The binder covers a surface of β-strands and adjoining loops on the jujube (Ziziphus jujuba var. spinosa) disease resistance protein At3g14460, where hydrophobic side chains lie among acidic and basic ones.

Target sequence: MESFPEGGLPSKLKGLLVSKCTSLIKNRNDWNLRALQALEFFDFRDDANVKSFPGKDLLPPTLTWLSIGPLASLKRLDMKELQQLTSLKCLIIKECPKLKKLPRLPASLTCLTINECPALKKRCQREKGKDWNIISHIPRIHIDHEPV

Starting antibody Fv: VH: EVQLQESGPSLVKPSQTLSLTCSVTGDSFENDYWSWIRKFPGNKLEYMGYIAPGGLSLYHPSLKSRISITRDTSKNQHYLQLSSVTTEDTATYYCANESLRYWGEGTLVTVSA VL: DIVLTQSPATLSVTPGDSVSLSCRASQSIDISLHWYQQKSHESPRLLIKYSSTLESGIPSRFSGSGSGTDFTLSINSVETEDFGMYFCQQSVESPYTFGGGTKLEIK

In silico complex, binder last:
């Protein structure tokens, strides 16, 4: 989906995959994803411009599944905004080569997958990485397709 | 380690539907993206599309009317269906993960009357 | 679509020679360019991710460089096992696209 549909998004929508659509991040009020009370799955991918994610008030707290990437310019994940995702069970981060560190993640998270993120992988090394204490409580962690 | 294996018929007649299965081991299947790629005679590679976690699919625009990529997480399998095939669809078909780090062995599918 | 143009189409060399393979993108893809080797009757094998990051298990004679639109795969002292096809691939936008390939063959 590359542009905002007339009449808004269906209120019953359970999953949304957005590819190559920087306008979602820049024009978030027009999209109003927070009003989608049934939205459980969100996938944001194939964007070369976004430097931080999600930004203020983008995602509804009903999300149980969040996947991001490839995001070539992404440098930061916003801690405050991710913490608002109190129902989030699974976070998938892939192909974000410039992402260097994780913020504190929501306590609800039971599954974390990090693939093809070399700077982040170094920081998340078991017991040695600077971000290990952020993720060590998560029951299921996969980094580059291997359990941790 | 991640391993992928394609299976399905090697010969399909024009106008029929090509159906292939990819079996995956050694990964968190439901949390990864699963892709199909084909290599035509003459060494041209085409990325056909993928299925994302959560079950949504994205397809190459030229194939959008004929392609379906689906999955069964209980079997660790994902599937390619390509309808209304012609001899132009003769190719070696590969399944792979999204980043194309892990590839199946490939299966040659010939479309011939 | 982002078009990747590889040159030369064929490169004939003697083992021990050093070679460079070119990949040019129709628009900037930053460093989101990946290199694959495919030998006869084999699946593609990933060599280089993100322009210059060598994959585990790939010999150090392989290296990659470039950003933006111009990318190079270099092989220092080609060995007989290196002959085959080489493809570049971009991952900045769907649909992901491949170059047309460079065939590395023995002179």
């Amino acid at each position: 989906m590359e542009s905002f549909p007339e009449g808004g998004l269906p209120s019953k929508l359970k999953g949304l995959l957005v590819s190559k659509c920087t306008s979602l991040i820049k024009n978030r009020n027009d999209w109003n994803l927070r009003a989608l009370q049934a939205l459980e799955f969100f996938d944001f991918r194939d964007d070369a411009n976004v430097k931080s994610f999600p930004g203020k008030d983008l995602l509804p707290p009903t999300l149980t599944w969040l996947s991001i990437g490839p995001l070539a310019s992404l440098k930061r994940l916003d801690m405050k905004e991710l913490q608002q995702l109190t129902s989030l069970k699974c976070l998938i981060i892939k192909e974000c080569p410039k992402l260097k560190k994780l913020p504190r993640l929501p306590a609800s998270l039971t599954c974390l997958t990090i693939n093809e993120c070399p700077a982040l992988k170094k920081r998340c090394q078991r017991e040695k990485g600077k971000d290990w204490n952020i993720i060590s409580h998560i029951p299921r962690i996969h980094i580059d397709h291997e359990p941790v | 380690e991640v391993q992928l294996q394609e299976s399905g018929p090697s010969l399909v007649k024009p106008s029929q539907t090509l159906s292939l299965t990819c079996s995956v081991t050694g990964d968190s299947f439901e949390n990864d993206y699963w892709s199909w790629i084909r290599k035509f005679p003459g060494n041209k590679l085409e990325y056909m599309g993928y299925i994302a976690p959560g079950g949504l699919s994205l397809y190459h625009p030229s194939l959008k009317s004929r392609i379906s990529i689906t999955r069964d997480t209980s079997k660790n399998q994902h599937y390619l269906q390509l309808s209304s095939v012609t001899t132009e669809d003769t190719a070696t078909y590969y399944c792979a993960n999204e980043s194309l780090r892990y590839w199946g062995e490939g299966t040659l599918v010939t479309v011939s009357a | 679509d982002i078009v990747l143009t590889q040159s030369p189409a064929t490169l004939s060399v003697t083992p021990g020679d050093s070679v460079s393979l070119s990949c040019r993108a129709s628009q900037s893809i930053d460093i989101s360019l990946h290199w694959y080797q495919q030998k006869s009757h084999e699946s593609p094998r990933l060599l280089i991710k993100y322009s210059s990051t060598l994959e585990s298990g790939i010999p150090s004679r392989f290296s990659g460089s470039g950003s933006g639109t111009d990318f190079t795969l270099s092989i220092n002292s080609v060995e007989t096992e290196d002959f085959g096809m080489y493809f570049c691939q971009q991952s900045v936008e769907s649909p992901y696209t491949f170059g047309g390939g460079t065939k590395l063959e023995i002179k």

All structures and effects on binding are computed, not measured, and reflect a model's assessment of the interface. Numbering is sequential along each chain, and the parent is the best design so far.

What happens with heavy-chain Ala52→Ser / light-chain Val92→Ile?

The modelled interaction gets stronger, and this variant becomes the parent. In CDR-L3, isoleucine settles against target Ala48, which valine only grazed, while the CDR-H2 position stays marginal. Extra hydrophobic reach may outweigh the loss of some CDR-H1 contacts, but neither substitution is tested alone.

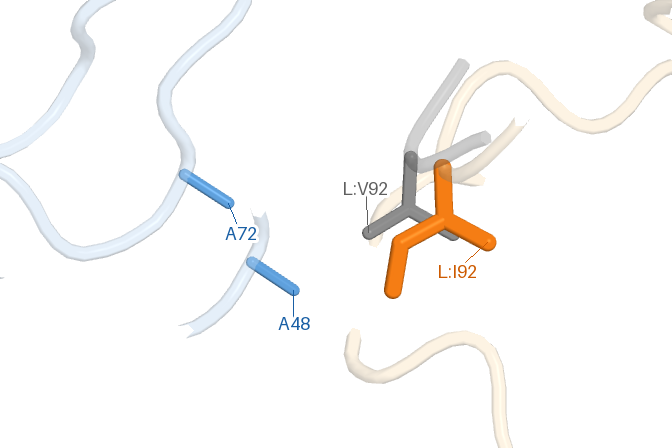
Light-chain Val92→Ile is shown with the old side chain gray, the new one orange and target Ala48 and Ala72 blue. The close-ups each come from a single predicted structure, whose polar contacts are dashed; only those that persist from model to model count as bonds in the text.

How does heavy-chain Arg101→Lys fare?

It weakens the modelled interaction, so the parent stays. This CDR-H3 arginine forms a salt bridge with target Glu116, which lysine hardly reaches. Both are positive, so arginine's length and broad guanidinium group probably matter beyond charge alone.

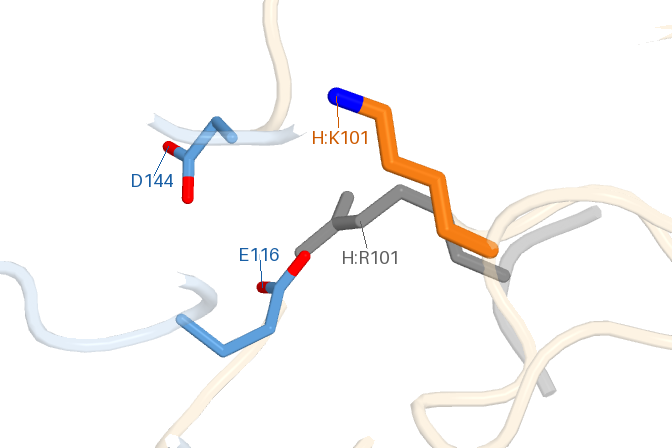
Heavy-chain Arg101→Lys is shown with target Glu116 and Asp144.

What follows from heavy-chain Tyr33→Arg / light-chain Tyr50→Thr?

The modelled interaction becomes much weaker, and the variant is dropped. In the parent, the CDR-H1 tyrosine hydrogen-bonds to target Asp43 and Ser67 and lies against Lys94, while the CDR-L2 tyrosine bonds to target Glu95 and rests on Pro97. The variant cannot be placed reliably, so its contacts are unknown. Losing both rings is a plausible cause, though their effects cannot be separated.

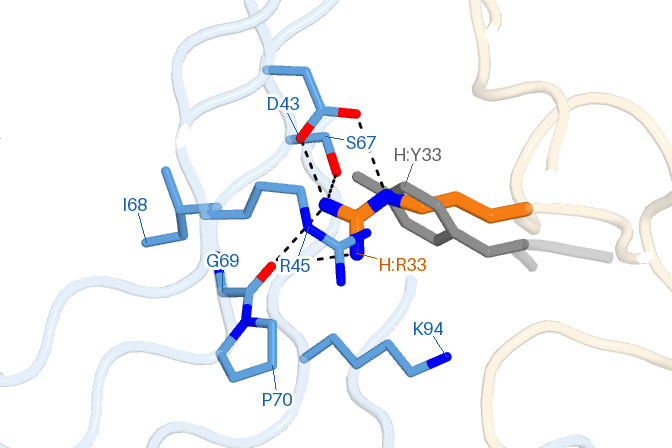
Heavy-chain Tyr33→Arg appears with target Asp43, Arg45, Ser67 and Lys94.

What does light-chain Asp30→Pro do?

It leaves the modelled interaction far weaker and is discarded. This CDR-L1 aspartate only brushes target Lys98 in the parent, and the variant has no dependable placement, so contacts do not explain the result. Proline's constrained backbone may distort the loop.

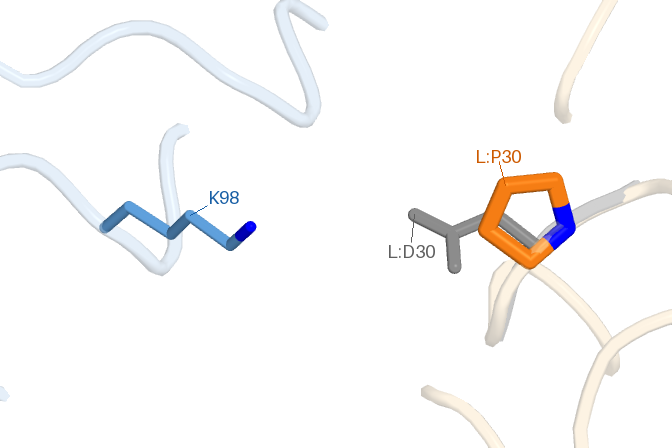
Light-chain Asp30→Pro appears with target Lys98.

How does heavy-chain Arg101→Val / light-chain Tyr50→Ala compare with the parent?

Its modelled interaction is weaker, and the parent stands. Valine touches target Glu116 but cannot form arginine's salt bridge, and alanine gives up tyrosine's contacts with target Glu95 and Pro97. Gains elsewhere, including a hydrogen bond from light-chain Ser91 to target Glu95, apparently fall short. Either substitution could be responsible.

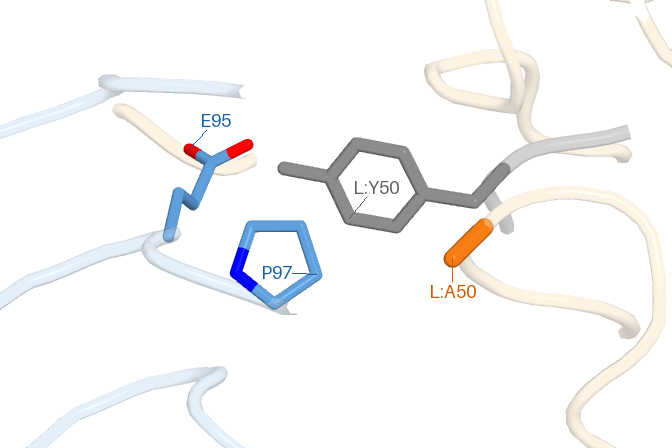
Light-chain Tyr50→Ala is drawn with target Glu95 and Pro97.

What is the effect of heavy-chain Ser28→Lys?

The modelled interaction is about the same, and serine is kept. In CDR-H1, serine rests against target His145, whereas lysine only skims it and His142. The added charge finds no salt-bridge partner, and the lost contact seems to matter little.

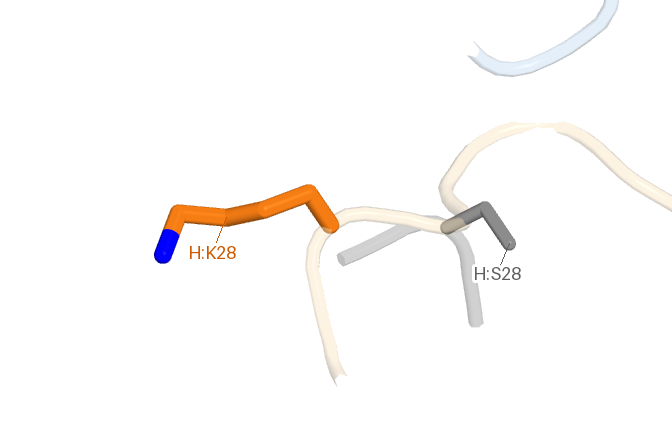
Heavy-chain Ser28→Lys is shown with the old binder laid onto the new pose.

What comes of heavy-chain Asn31→Pro / Tyr102→Phe?

The modelled interaction hardly changes, and neither is adopted. Proline in CDR-H1 keeps the packing against target Ile92 and Thr113 but loses the hydrogen bond to the latter. Phenylalanine in CDR-H3 preserves the ring contact with target His145. Heavy-chain Asp32 and Asn97 lose their bonds to that histidine, and heavy-chain Glu30 its salt bridge to target Arg140, suggesting that these links are dispensable or compensated here.

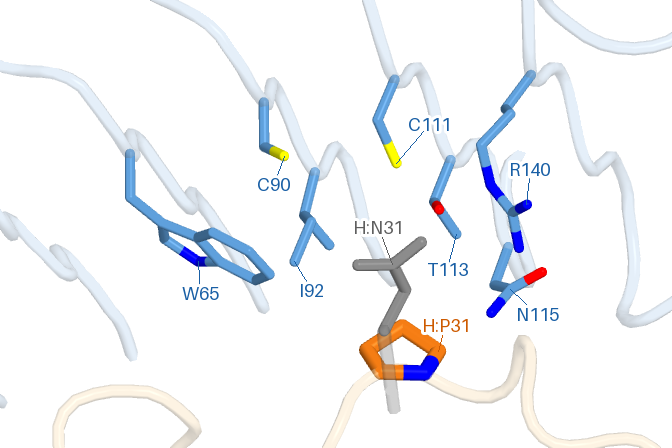
Heavy-chain Asn31→Pro appears with target Trp65, Ile92, Thr113 and Arg140.

Where does heavy-chain Asn97→Trp lead?

To a weaker modelled interaction, so asparagine stays. Its hydrogen bond from CDR-H3 to target His145 disappears, and tryptophan finds no lasting contact. Among other shifts, heavy-chain Glu98 loses its salt bridge to target Arg45. Since the previous variant tolerates losing the same hydrogen bond, disruption by the bulky ring is the likelier cause.

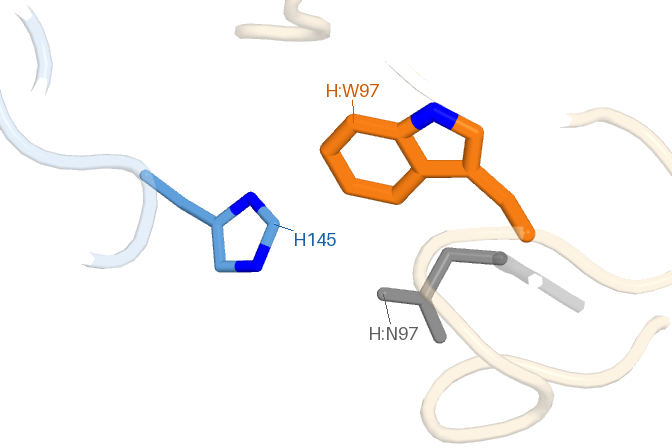
Heavy-chain Asn97→Trp is drawn with target His145.

How does the interface respond to heavy-chain Pro53→Trp?

The modelled interaction holds roughly steady, and proline remains. This CDR-H2 proline lies against target Trp65 and Ile92, while tryptophan keeps only the former contact. Its bulk seems to be accommodated without engaging more of the target.

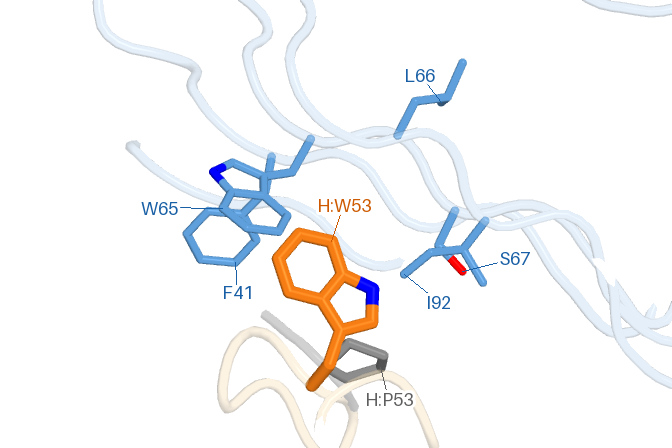
Heavy-chain Pro53→Trp is shown with target Phe41, Trp65 and Ile92.

What about heavy-chain Asp27→Ser?

There is little change in the modelled interaction, and the parent is retained. Either side chain only grazes the target around His145, so this CDR-H1 position appears peripheral. The salt bridge from heavy-chain Glu30 to target Arg140 again vanishes without evident cost.

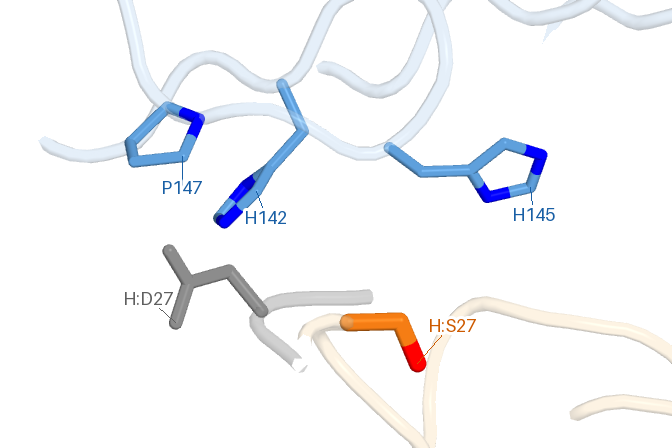
Heavy-chain Asp27→Ser appears with target His142, His145 and Pro147.

What does heavy-chain Gly54→Tyr do?

It strengthens the modelled interaction and is carried forward in the new parent. Glycine in CDR-H2 scarcely meets target Phe41 and Trp65. Tyrosine packs against both and against target Asp43, to which it also hydrogen-bonds. A ring with a polar tip probably suits this patch because aromatic and acidic groups sit together on the strands.

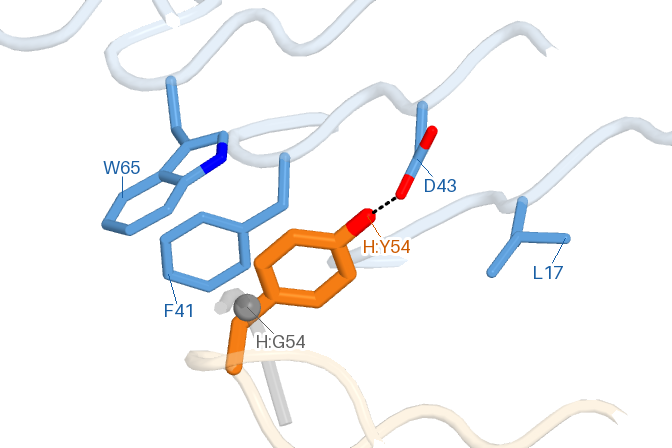
Heavy-chain Gly54→Tyr is drawn with target Leu17, Phe41, Asp43 and Trp65.

How does light-chain Ser91→Asp / Ser94→Thr fare?

The modelled interaction weakens, so both CDR-L3 serines stay. Aspartate replaces a hydrogen bond to target Glu95 with a close approach of negative charges. Threonine touches target Asp46 but loses serine's hydrogen bonds to it and to target Lys20. Heavy-chain Tyr54 also loses its hold on target Asp43. Repulsion and lost bonds may both contribute.

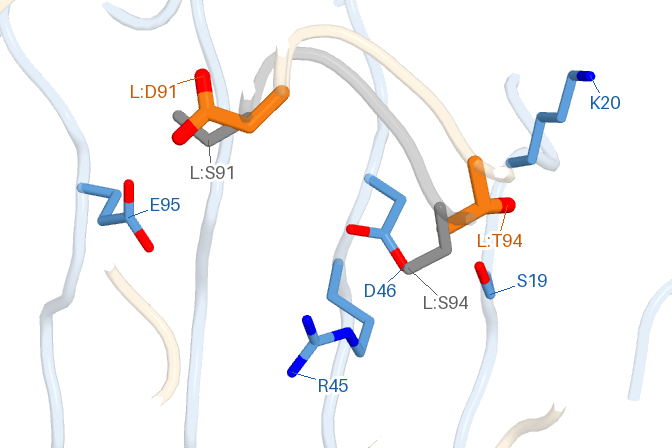
Light-chain Ser91→Asp / Ser94→Thr is shown with target Lys20, Asp46 and Glu95.

What happens with light-chain Tyr50→Leu?

The modelled interaction is essentially unchanged, and tyrosine is kept. Leucine preserves the packing against target Glu95, Pro97 and Pro118, without the hydrogen bonds to target Glu95 and the Glu116 backbone. Covering this proline-rich patch may therefore matter more than the hydroxyl. That fits the earlier threonine and alanine variants, although each carries another substitution.

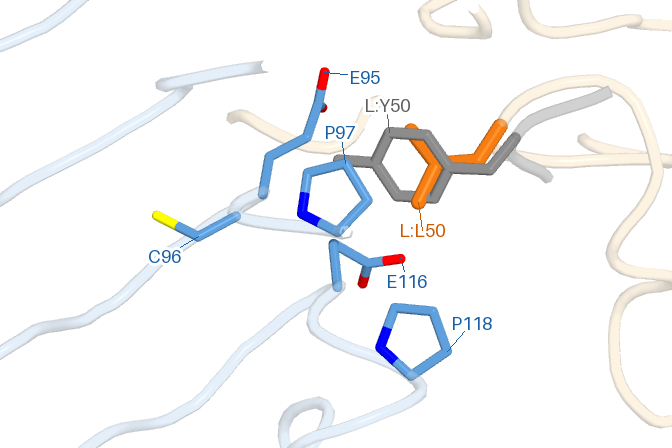
Light-chain Tyr50→Leu appears with target Glu95, Pro97, Glu116 and Pro118.

What is the result of heavy-chain Leu58→Thr?

The modelled interaction stays level, leaving the parent in place. This CDR-H2 leucine makes only glancing contact with target Leu17, Ser19, Arg45 and Asp46, and threonine merely skims the first. There seems to be little here to lose.

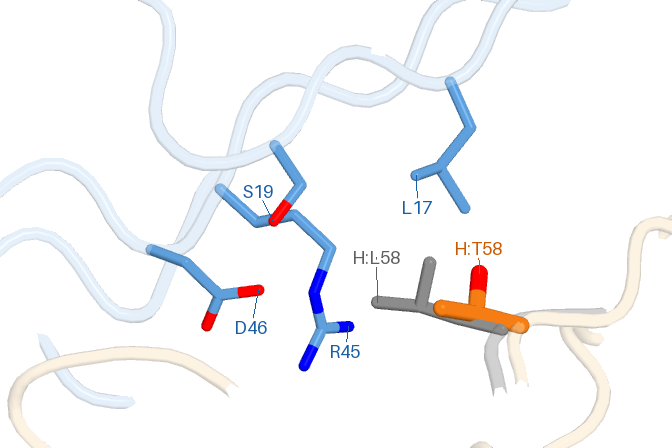
Heavy-chain Leu58→Thr is drawn with target Leu17, Ser19, Arg45 and Asp46.

What follows from heavy-chain Glu98→Asp / Tyr102→Thr?

A weaker modelled interaction results, and this CDR-H3 pair is set aside. The shorter aspartate keeps the salt bridges to target Arg45 and Lys94 but sits near the like charge of target Glu95. Threonine loses the ring's contact with target His145, which phenylalanine preserves in an earlier variant. Repulsion, lost packing or both could account for the result.

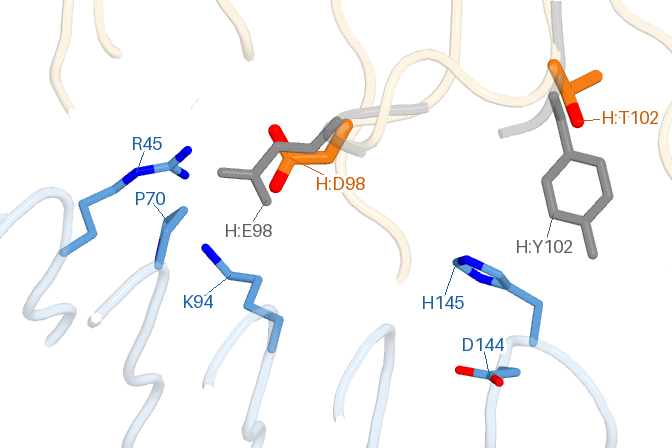
Heavy-chain Glu98→Asp / Tyr102→Thr is shown with target Arg45, Lys94 and His145.

How does heavy-chain Leu56→Phe compare with the parent?

The two have similar modelled interactions, and leucine stays. Both side chains reach from CDR-H2 to target Leu16 and Leu17, and phenylalanine also covers target Gly15. Leucine apparently supplies enough hydrophobic surface for this strand.

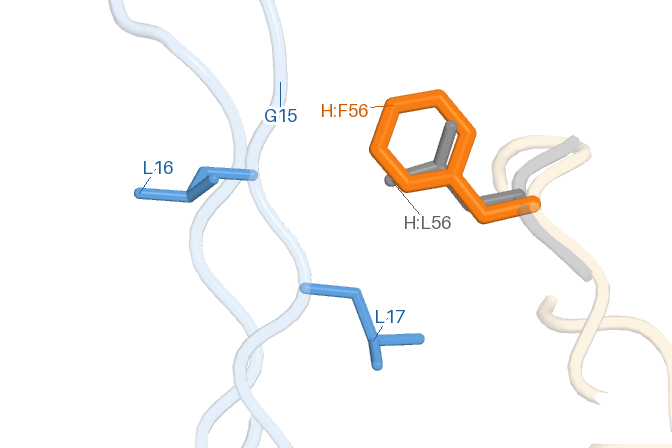
Heavy-chain Leu56→Phe appears with target Gly15, Leu16 and Leu17.

The best design overall carries heavy-chain Ala52→Ser / Gly54→Tyr and light-chain Val92→Ile. Its modelled interaction is much stronger than the starting design's, though the interface is predicted with only moderate confidence.

Final sequence: VH: EVQLQESGPSLVKPSQTLSLTCSVTGDSFENDYWSWIRKFPGNKLEYMGYISPYGLSLYHPSLKSRISITRDTSKNQHYLQLSSVTTEDTATYYCANESLRYWGEGTLVTVSA VL: DIVLTQSPATLSVTPGDSVSLSCRASQSIDISLHWYQQKSHESPRLLIKYSSTLESGIPSRFSGSGSGTDFTLSINSVETEDFGMYFCQQSIESPYTFGGGTKLEIK

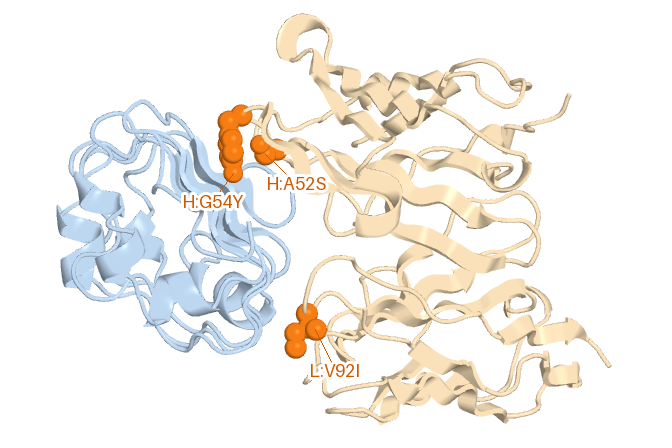
The final complex shows the target in pale blue and the binder in pale orange, with side chains that differ from the start as orange spheres.

The predictions favor aromatic rings with polar tips over the target's strands. The clearest case is heavy-chain Tyr54 against target Phe41, Asp43 and Trp65, with heavy-chain Tyr33 also engaging that aspartate. Elsewhere, packing seems to suffice: tyrosine or leucine at light-chain position 50 over target Pro97 and Pro118, leucine or phenylalanine at heavy-chain position 56, a ring at heavy-chain position 102 against target His145, and possibly light-chain Ile92 against target Ala48.

Around the charged residues, the predictions favor heavy-chain Arg101 for target Glu116 and, on evidence from paired substitutions, heavy-chain Glu98 for target Arg45 and Lys94, along with small hydrogen-bonding serines at light-chain positions 91 and 94. They argue against acidic side chains near target Glu95, shorter replacements for heavy-chain Arg101, a bulky ring at heavy-chain position 97 and proline at light-chain position 30.